The target is a bacterial protein containing the allosteric (dimerisation) domain of 2-isopropylmalate synthase, LeuA.

Target sequence: MPERPVIVHVQESLEGGDVRVTVTLSWEDEEFSGQAVGGTGDSTLPRLVGEATLHAIEKVAHDAITLDLSAVATQELGDVRIALAQVDITNLSERFVGSAVIRDDDPSLATVRAVLDALNRRISLLDS

Its site combines hydrophobic residues, including W27, I65, I89, L92 and I123, with the acidic E28, E30 and E94 and the basic R122. The binder has 63 residues and three helices, the first supplying most of the contacts.

Starting binder: DDFLENFESYDEYLDAALMLAIYAGRLKSGSEERKEKAREKVREFYEKYGAEAMEEILKAFGF

Modelled complex:
Amino acid sequence: MPERPVIVHVQESLEGGDVRVTVTLSWEDEEFSGQAVGGTGDSTLPRLVGEATLHAIEKVAHDAITLDLSAVATQELGDVRIALAQVDITNLSERFVGSAVIRDDDPSLATVRAVLDALNRRISLLDS
Amino acid sequence: DDFLENFESYDEYLDAALMLAIYAGRLKSGSEERKEKAREKVREFYEKYGAEAMEEILKAFGF
């Protein structure tokens, strides 16, 4: 089976006037968490989810890889809603795009999957 | 630039670069079990692609 990060937990908590998003990934039987904090508006949540995901991925690499979420979106395509993410790998000046279908009215989980999809298309480690 | 000849494509270079960076980062602060696996993987990359290519990639990531 390929060694791929597995989504363990996506947690959103309200802390005063802010939302804290924590994404926990598992890779090779070790857990890695990333966090992002921001305002409570619905339009900010996908960005916080994507940023938290990238922070978790940076922990997988012990901060050797610097990632930036250059864009995040939710789109309708016919009967389906999709999450989209653009991810920059600043160390290499490269940009990748990923997507995932939104299922069970859970756009946060789909956003995590879109971020991972952006990196899975380019990294054979995630397929090995 | 000449080290790019060691890769069959730019995509292969990108894949190798990211994988090498992940394992090099784990050498710094992983458990001993994870460090041992990381050493094995880094050695495999050096054998496959050559030291010059790997050292240029590591430089790009600040190693």

All structures and outcomes here come from computation, with nothing measured in the lab. Each round mutates the best design so far.

Q: Binder loop residue S31 has no stable contact with the target. What does S31K do?

A: The modelled interface improves, and K31 is kept. The lysine lies against target E30, probably helped by its longer reach and opposite charge.

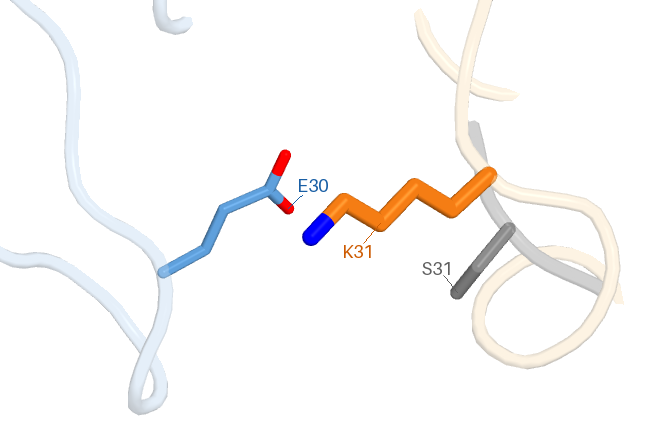
S31K beside target E30, with the old side chain gray, the new one orange and target residues blue. Each close-up shows one of several predicted models, with close polar atoms joined by dashes; the text goes by what most predictions agree on, which may be fewer bonds.

Q: Binder D11 forms a salt bridge with target R122, G25 grazes A61, H62 and A64, and K31 meets E30. How does D11E/G25A/K31S fare?

A: It scores far below the best design so far. The R122 bridge and position 31's contact with E30 disappear, while A25 gains nothing. Either loss could matter.

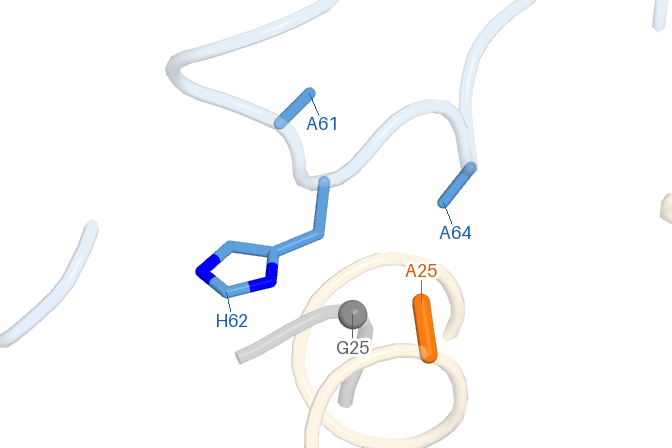
G25A near target A61, H62 and A64.

Q: Binder R26 pairs with target E28, K37 pairs with E3 and E28, and A60 skims N91 and L92. What about R26S/K37R/A60L?

A: The prediction is about level, so these are not kept. S26 loses its salt bridge, R37 holds only E28, and L60 makes a backbone hydrogen bond to N91. Gains and losses may cancel.

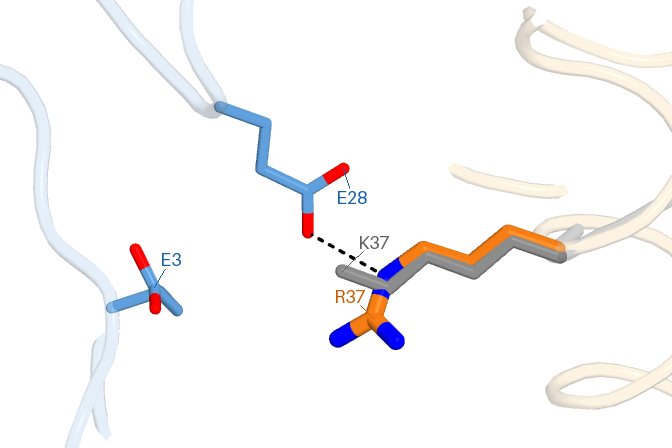
K37R with target E3 and E28.

Q: Binder Y10 hydrogen-bonds to target E94, R26 bridges to E28, and R34 engages both E28 and E30. What follows from Y10F/R26Q/R34I?

A: The modelled interface deteriorates sharply. F10 still touches E94 and I34 touches E30, but the original hydrogen bonds and salt bridges are gone. Q26 finds target W27 and the V60 backbone, apparently too little to replace those bonds to acidic residues.

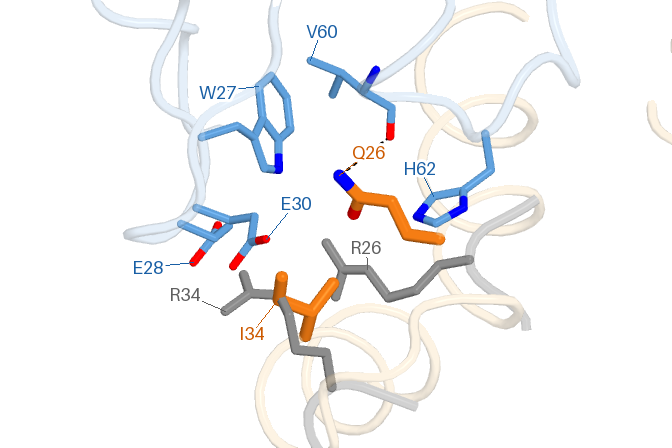
R34I and R26Q among target W27, E28, E30, V60 and H62.

Q: Binder K37 bridges to target E3 and E28. Does K37R alone matter?

A: It scores about the same, and lysine stays. Arginine retains E28 and lets go of E3, suggesting that the E3 bridge contributes little.

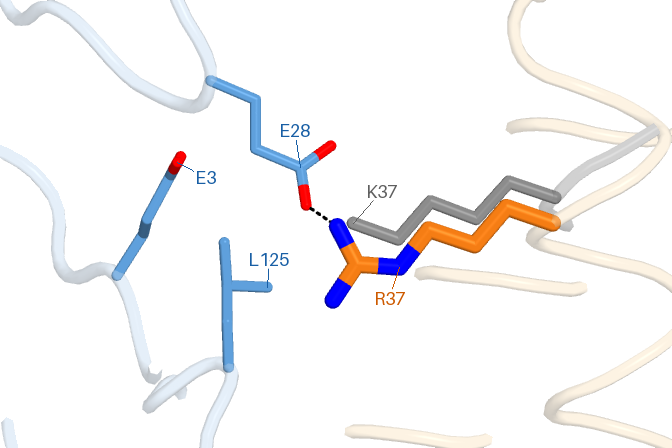
K37R with target E3, E28 and L125.

Q: Binder E5 has no lasting target contact, and D15 in helix 1 brushes target R121, R122 and I123. What does E5K/D15G bring?

A: It comes out ahead in the prediction, and both mutations carry forward. K5 finds no partner and G15 only skims R122 and L126, but binder M19 now reaches target I123. Removing the aspartate may let the helix settle closer, though neither mutation is tested alone.

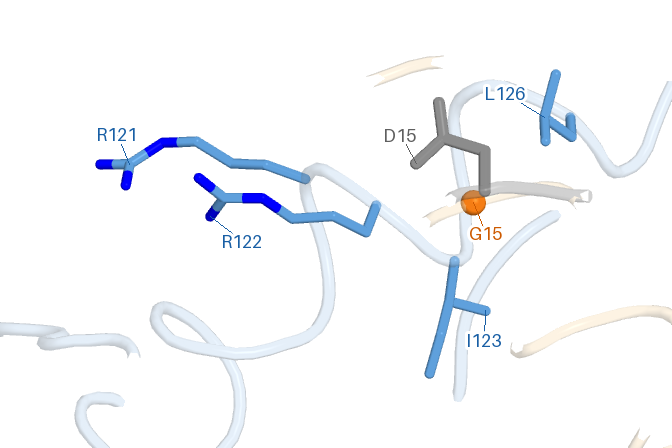
D15G near target R121, R122, I123 and L126.

Q: Binder A16 lightly touches target L126, while K31 rests on E30. How does A16S/K31S compare?

A: It is far inferior by the score. S16 remains marginal at L126, and S31 loses E30. That loss fits the first round, although a polar serine beside leucine may add to the cost.

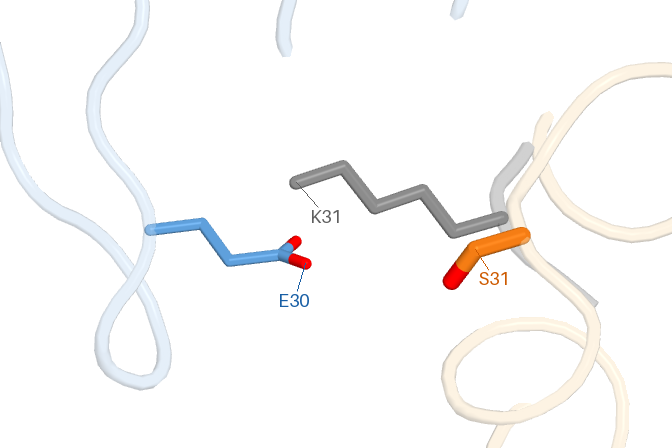
K31S beside target E30.

Q: Binder Y13 and A16 graze target L92 and L126 respectively, and K37 pairs with E28. What happens with Y13V/A16E/K37R?

A: The set is predicted to impair binding greatly. V13 loses touch with the target, E16 puts a charge beside L126, and R37 keeps its bridge. Since K37R alone is neutral, the helix 1 mutations are the likelier cause.

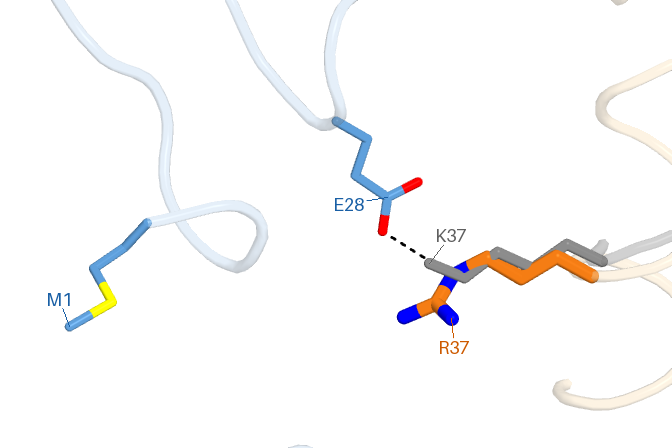
K37R with target M1 and E28.

Q: Binder R26 bridges to target E28 and leans on H62, while A60 skims N91 and L92. Where does R26Q/A60L land?

A: It comes out behind in the prediction. Q26 contacts W27, H62 and the V60 backbone, and L60 makes a backbone hydrogen bond to N91. However, target E28 loses its bonds to binder positions 26 and 23, which may outweigh those gains.

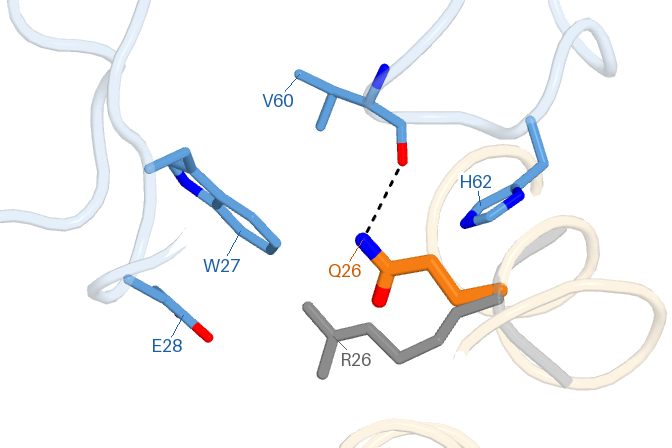
R26Q among target W27, E28, V60 and H62.

Q: Along binder helix 1, L18 touches target I89, A21 touches I65, and R26 engages E28 and H62. What is the effect of L18I/A21G/R26S?

A: It scores above the best design so far and replaces it. I18 nestles against I89, L119 and I123, while G21 and S26 make only glancing contacts. Isoleucine's branching may suit this hydrophobic patch, with smaller neighbours making room, but the credit cannot be divided.

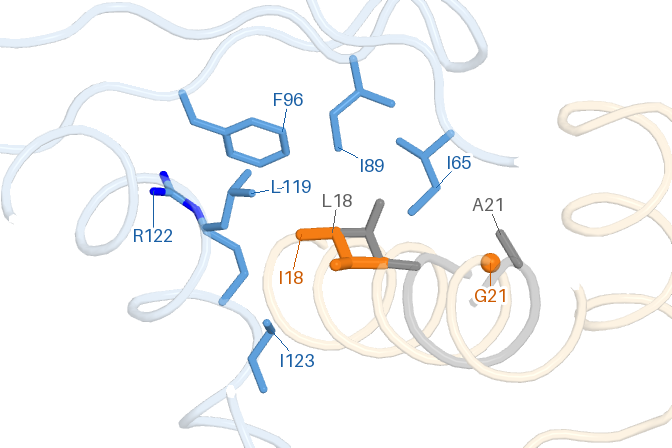
L18I and A21G with target I65, I89, F96, L119, R122 and I123.

Q: Binder I18 occupies that patch, K31 meets target E30, and K48 has no regular target partner. What does I18E/K31E/K48A do?

A: It falls far behind in the prediction. E18 retains only L119, E31 sits near the like-charged E30, and A48 stays out of contact. Burying one carboxylate and repelling another are both plausible penalties.

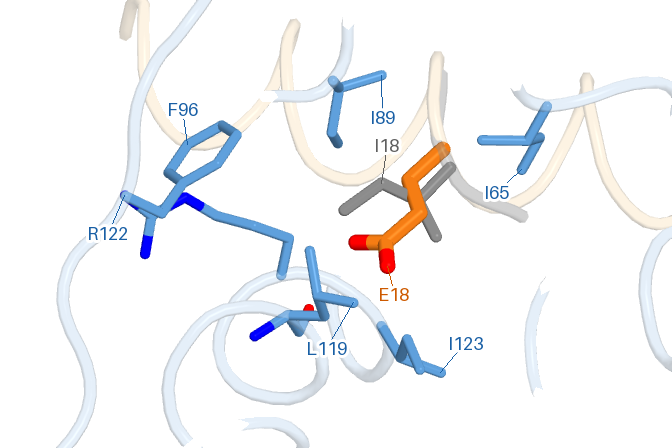
I18E with target I65, I89, F96, L119, R122 and I123.

Q: Binder D1 makes no stable contact, and A60 in helix 3 brushes target N91 and L92. How about D1P/A60L?

A: The result is inferior by the score. P1 stays off the target, L60 rests on L92, and binder I22 loses target V60. The contacts offer no clear explanation.

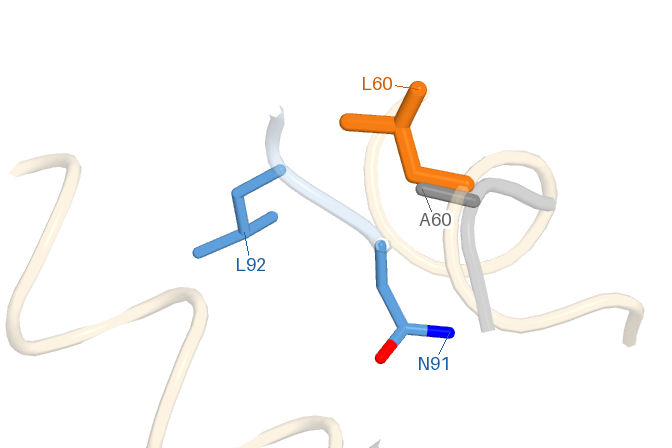
A60L beside target N91 and L92.

Q: Binder M19 lies against target P2, I123 and L126. What comes of M19E?

A: The modelled interface deteriorates severely. Glutamate keeps only L126, and binder I18 and I22 lose target L119 and V60 respectively. A charge on this nonpolar surface probably unsettles the neighbouring contacts too.

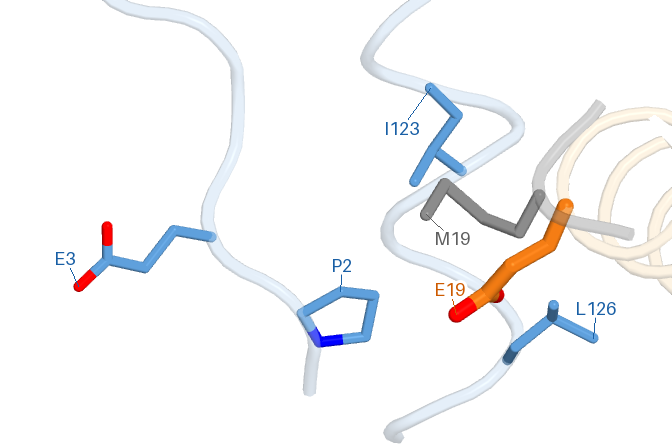
M19E among target P2, E3, I123 and L126.

Q: Binder G15 grazes target R122, I123 and L126, S26 grazes H62, and A60 skims N91 and L92. What does G15S/S26T/A60L change?

A: It is predicted to impair binding. S15 hydrogen-bonds to the R122 backbone, T26 stays peripheral, and L60 engages N91 and L92. Yet binder I18 loses target L119 and I123, so the added bulk may hold helix 1 away from that patch.

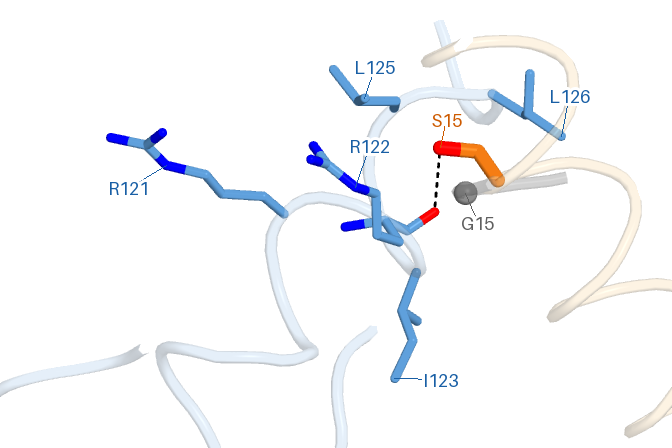
G15S near target R121, R122, I123, L125 and L126.

Q: In the binder's loop, S29 rests on target H62, G30 brushes it, and K31 meets E30. How does S29H/G30H/K31N fare?

A: The score is essentially unchanged, and the set is not adopted. H30 and N31 have no lasting contacts, but H29 keeps H62 and hydrogen-bonds to E30, perhaps standing in for the lysine.

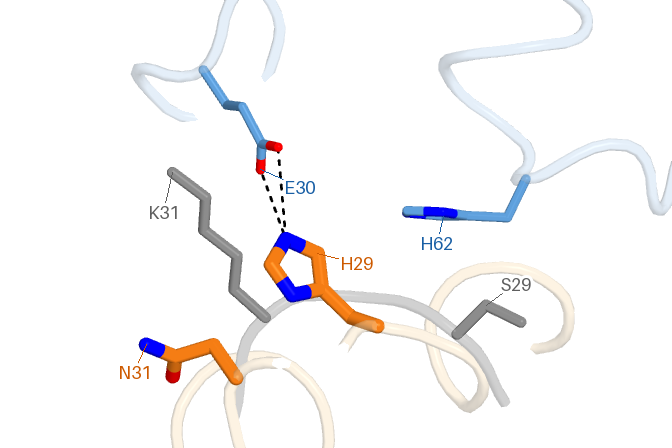
S29H and K31N beside target E30 and H62.

Q: Binder K35 and E55 lack stable target contacts, while K37 pairs with target E28. What results from K35R/K37R/E55D?

A: This design is superior by the score and is kept. R37 holds E28, while R35 and D55 stay off the target. Binder K31 gains a salt bridge to target E30, and R34 a hydrogen bond to the W27 backbone. With K37R neutral earlier, an indirect effect of the other mutations is plausible.

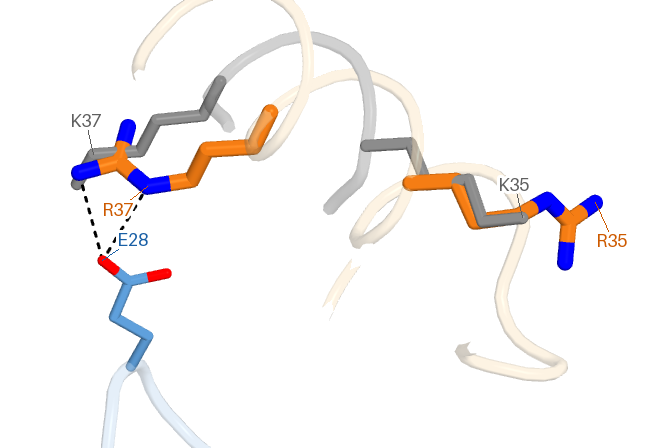
K37R and K35R with target E28.

That design is the best overall, scoring far above the start with a confidently predicted interface. It carries E5K/D15G/L18I/A21G/R26S/S31K/K35R/K37R/E55D.

Final binder: DDFLKNFESYDEYLGAAIMLGIYAGSLKSGKEERRERAREKVREFYEKYGAEAMDEILKAFGF

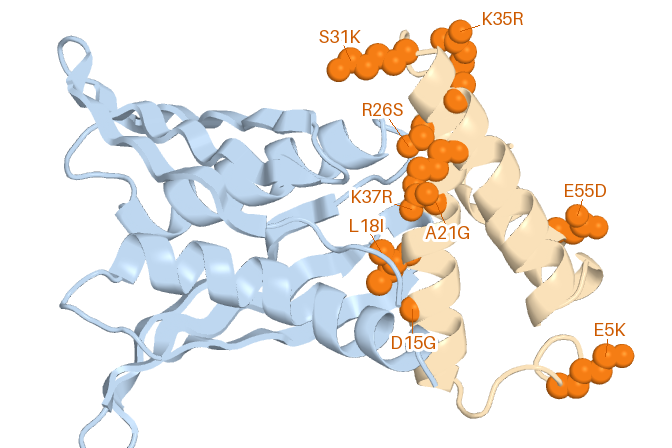
The final complex, with the target pale blue, the binder pale orange and side chains that differ from the start as orange spheres.

The predictions favor a hydrophobic face on binder helix 1: L14 against target F96, I18 against I89, L119 and I123, M19 against P2, I123 and L126, and I22 and Y23 against W27. Binder F61 extends this surface to target I65 and L92. Small residues at binder positions 15, 21 and 26 accompany the gains.

Around that core, they favor complementary polar groups: binder K31, R34 and a basic residue at 37 facing target E28 and E30, with D11 paired to R122 and Y10 hydrogen-bonded to E94. They argue most clearly against glutamate at binder position 19. Combined mutations also caution against acids at 16, 18 and 31, against stripping partners from target E28 and E30, and against leucine at binder position 60, which adds contacts but never features in an improved design.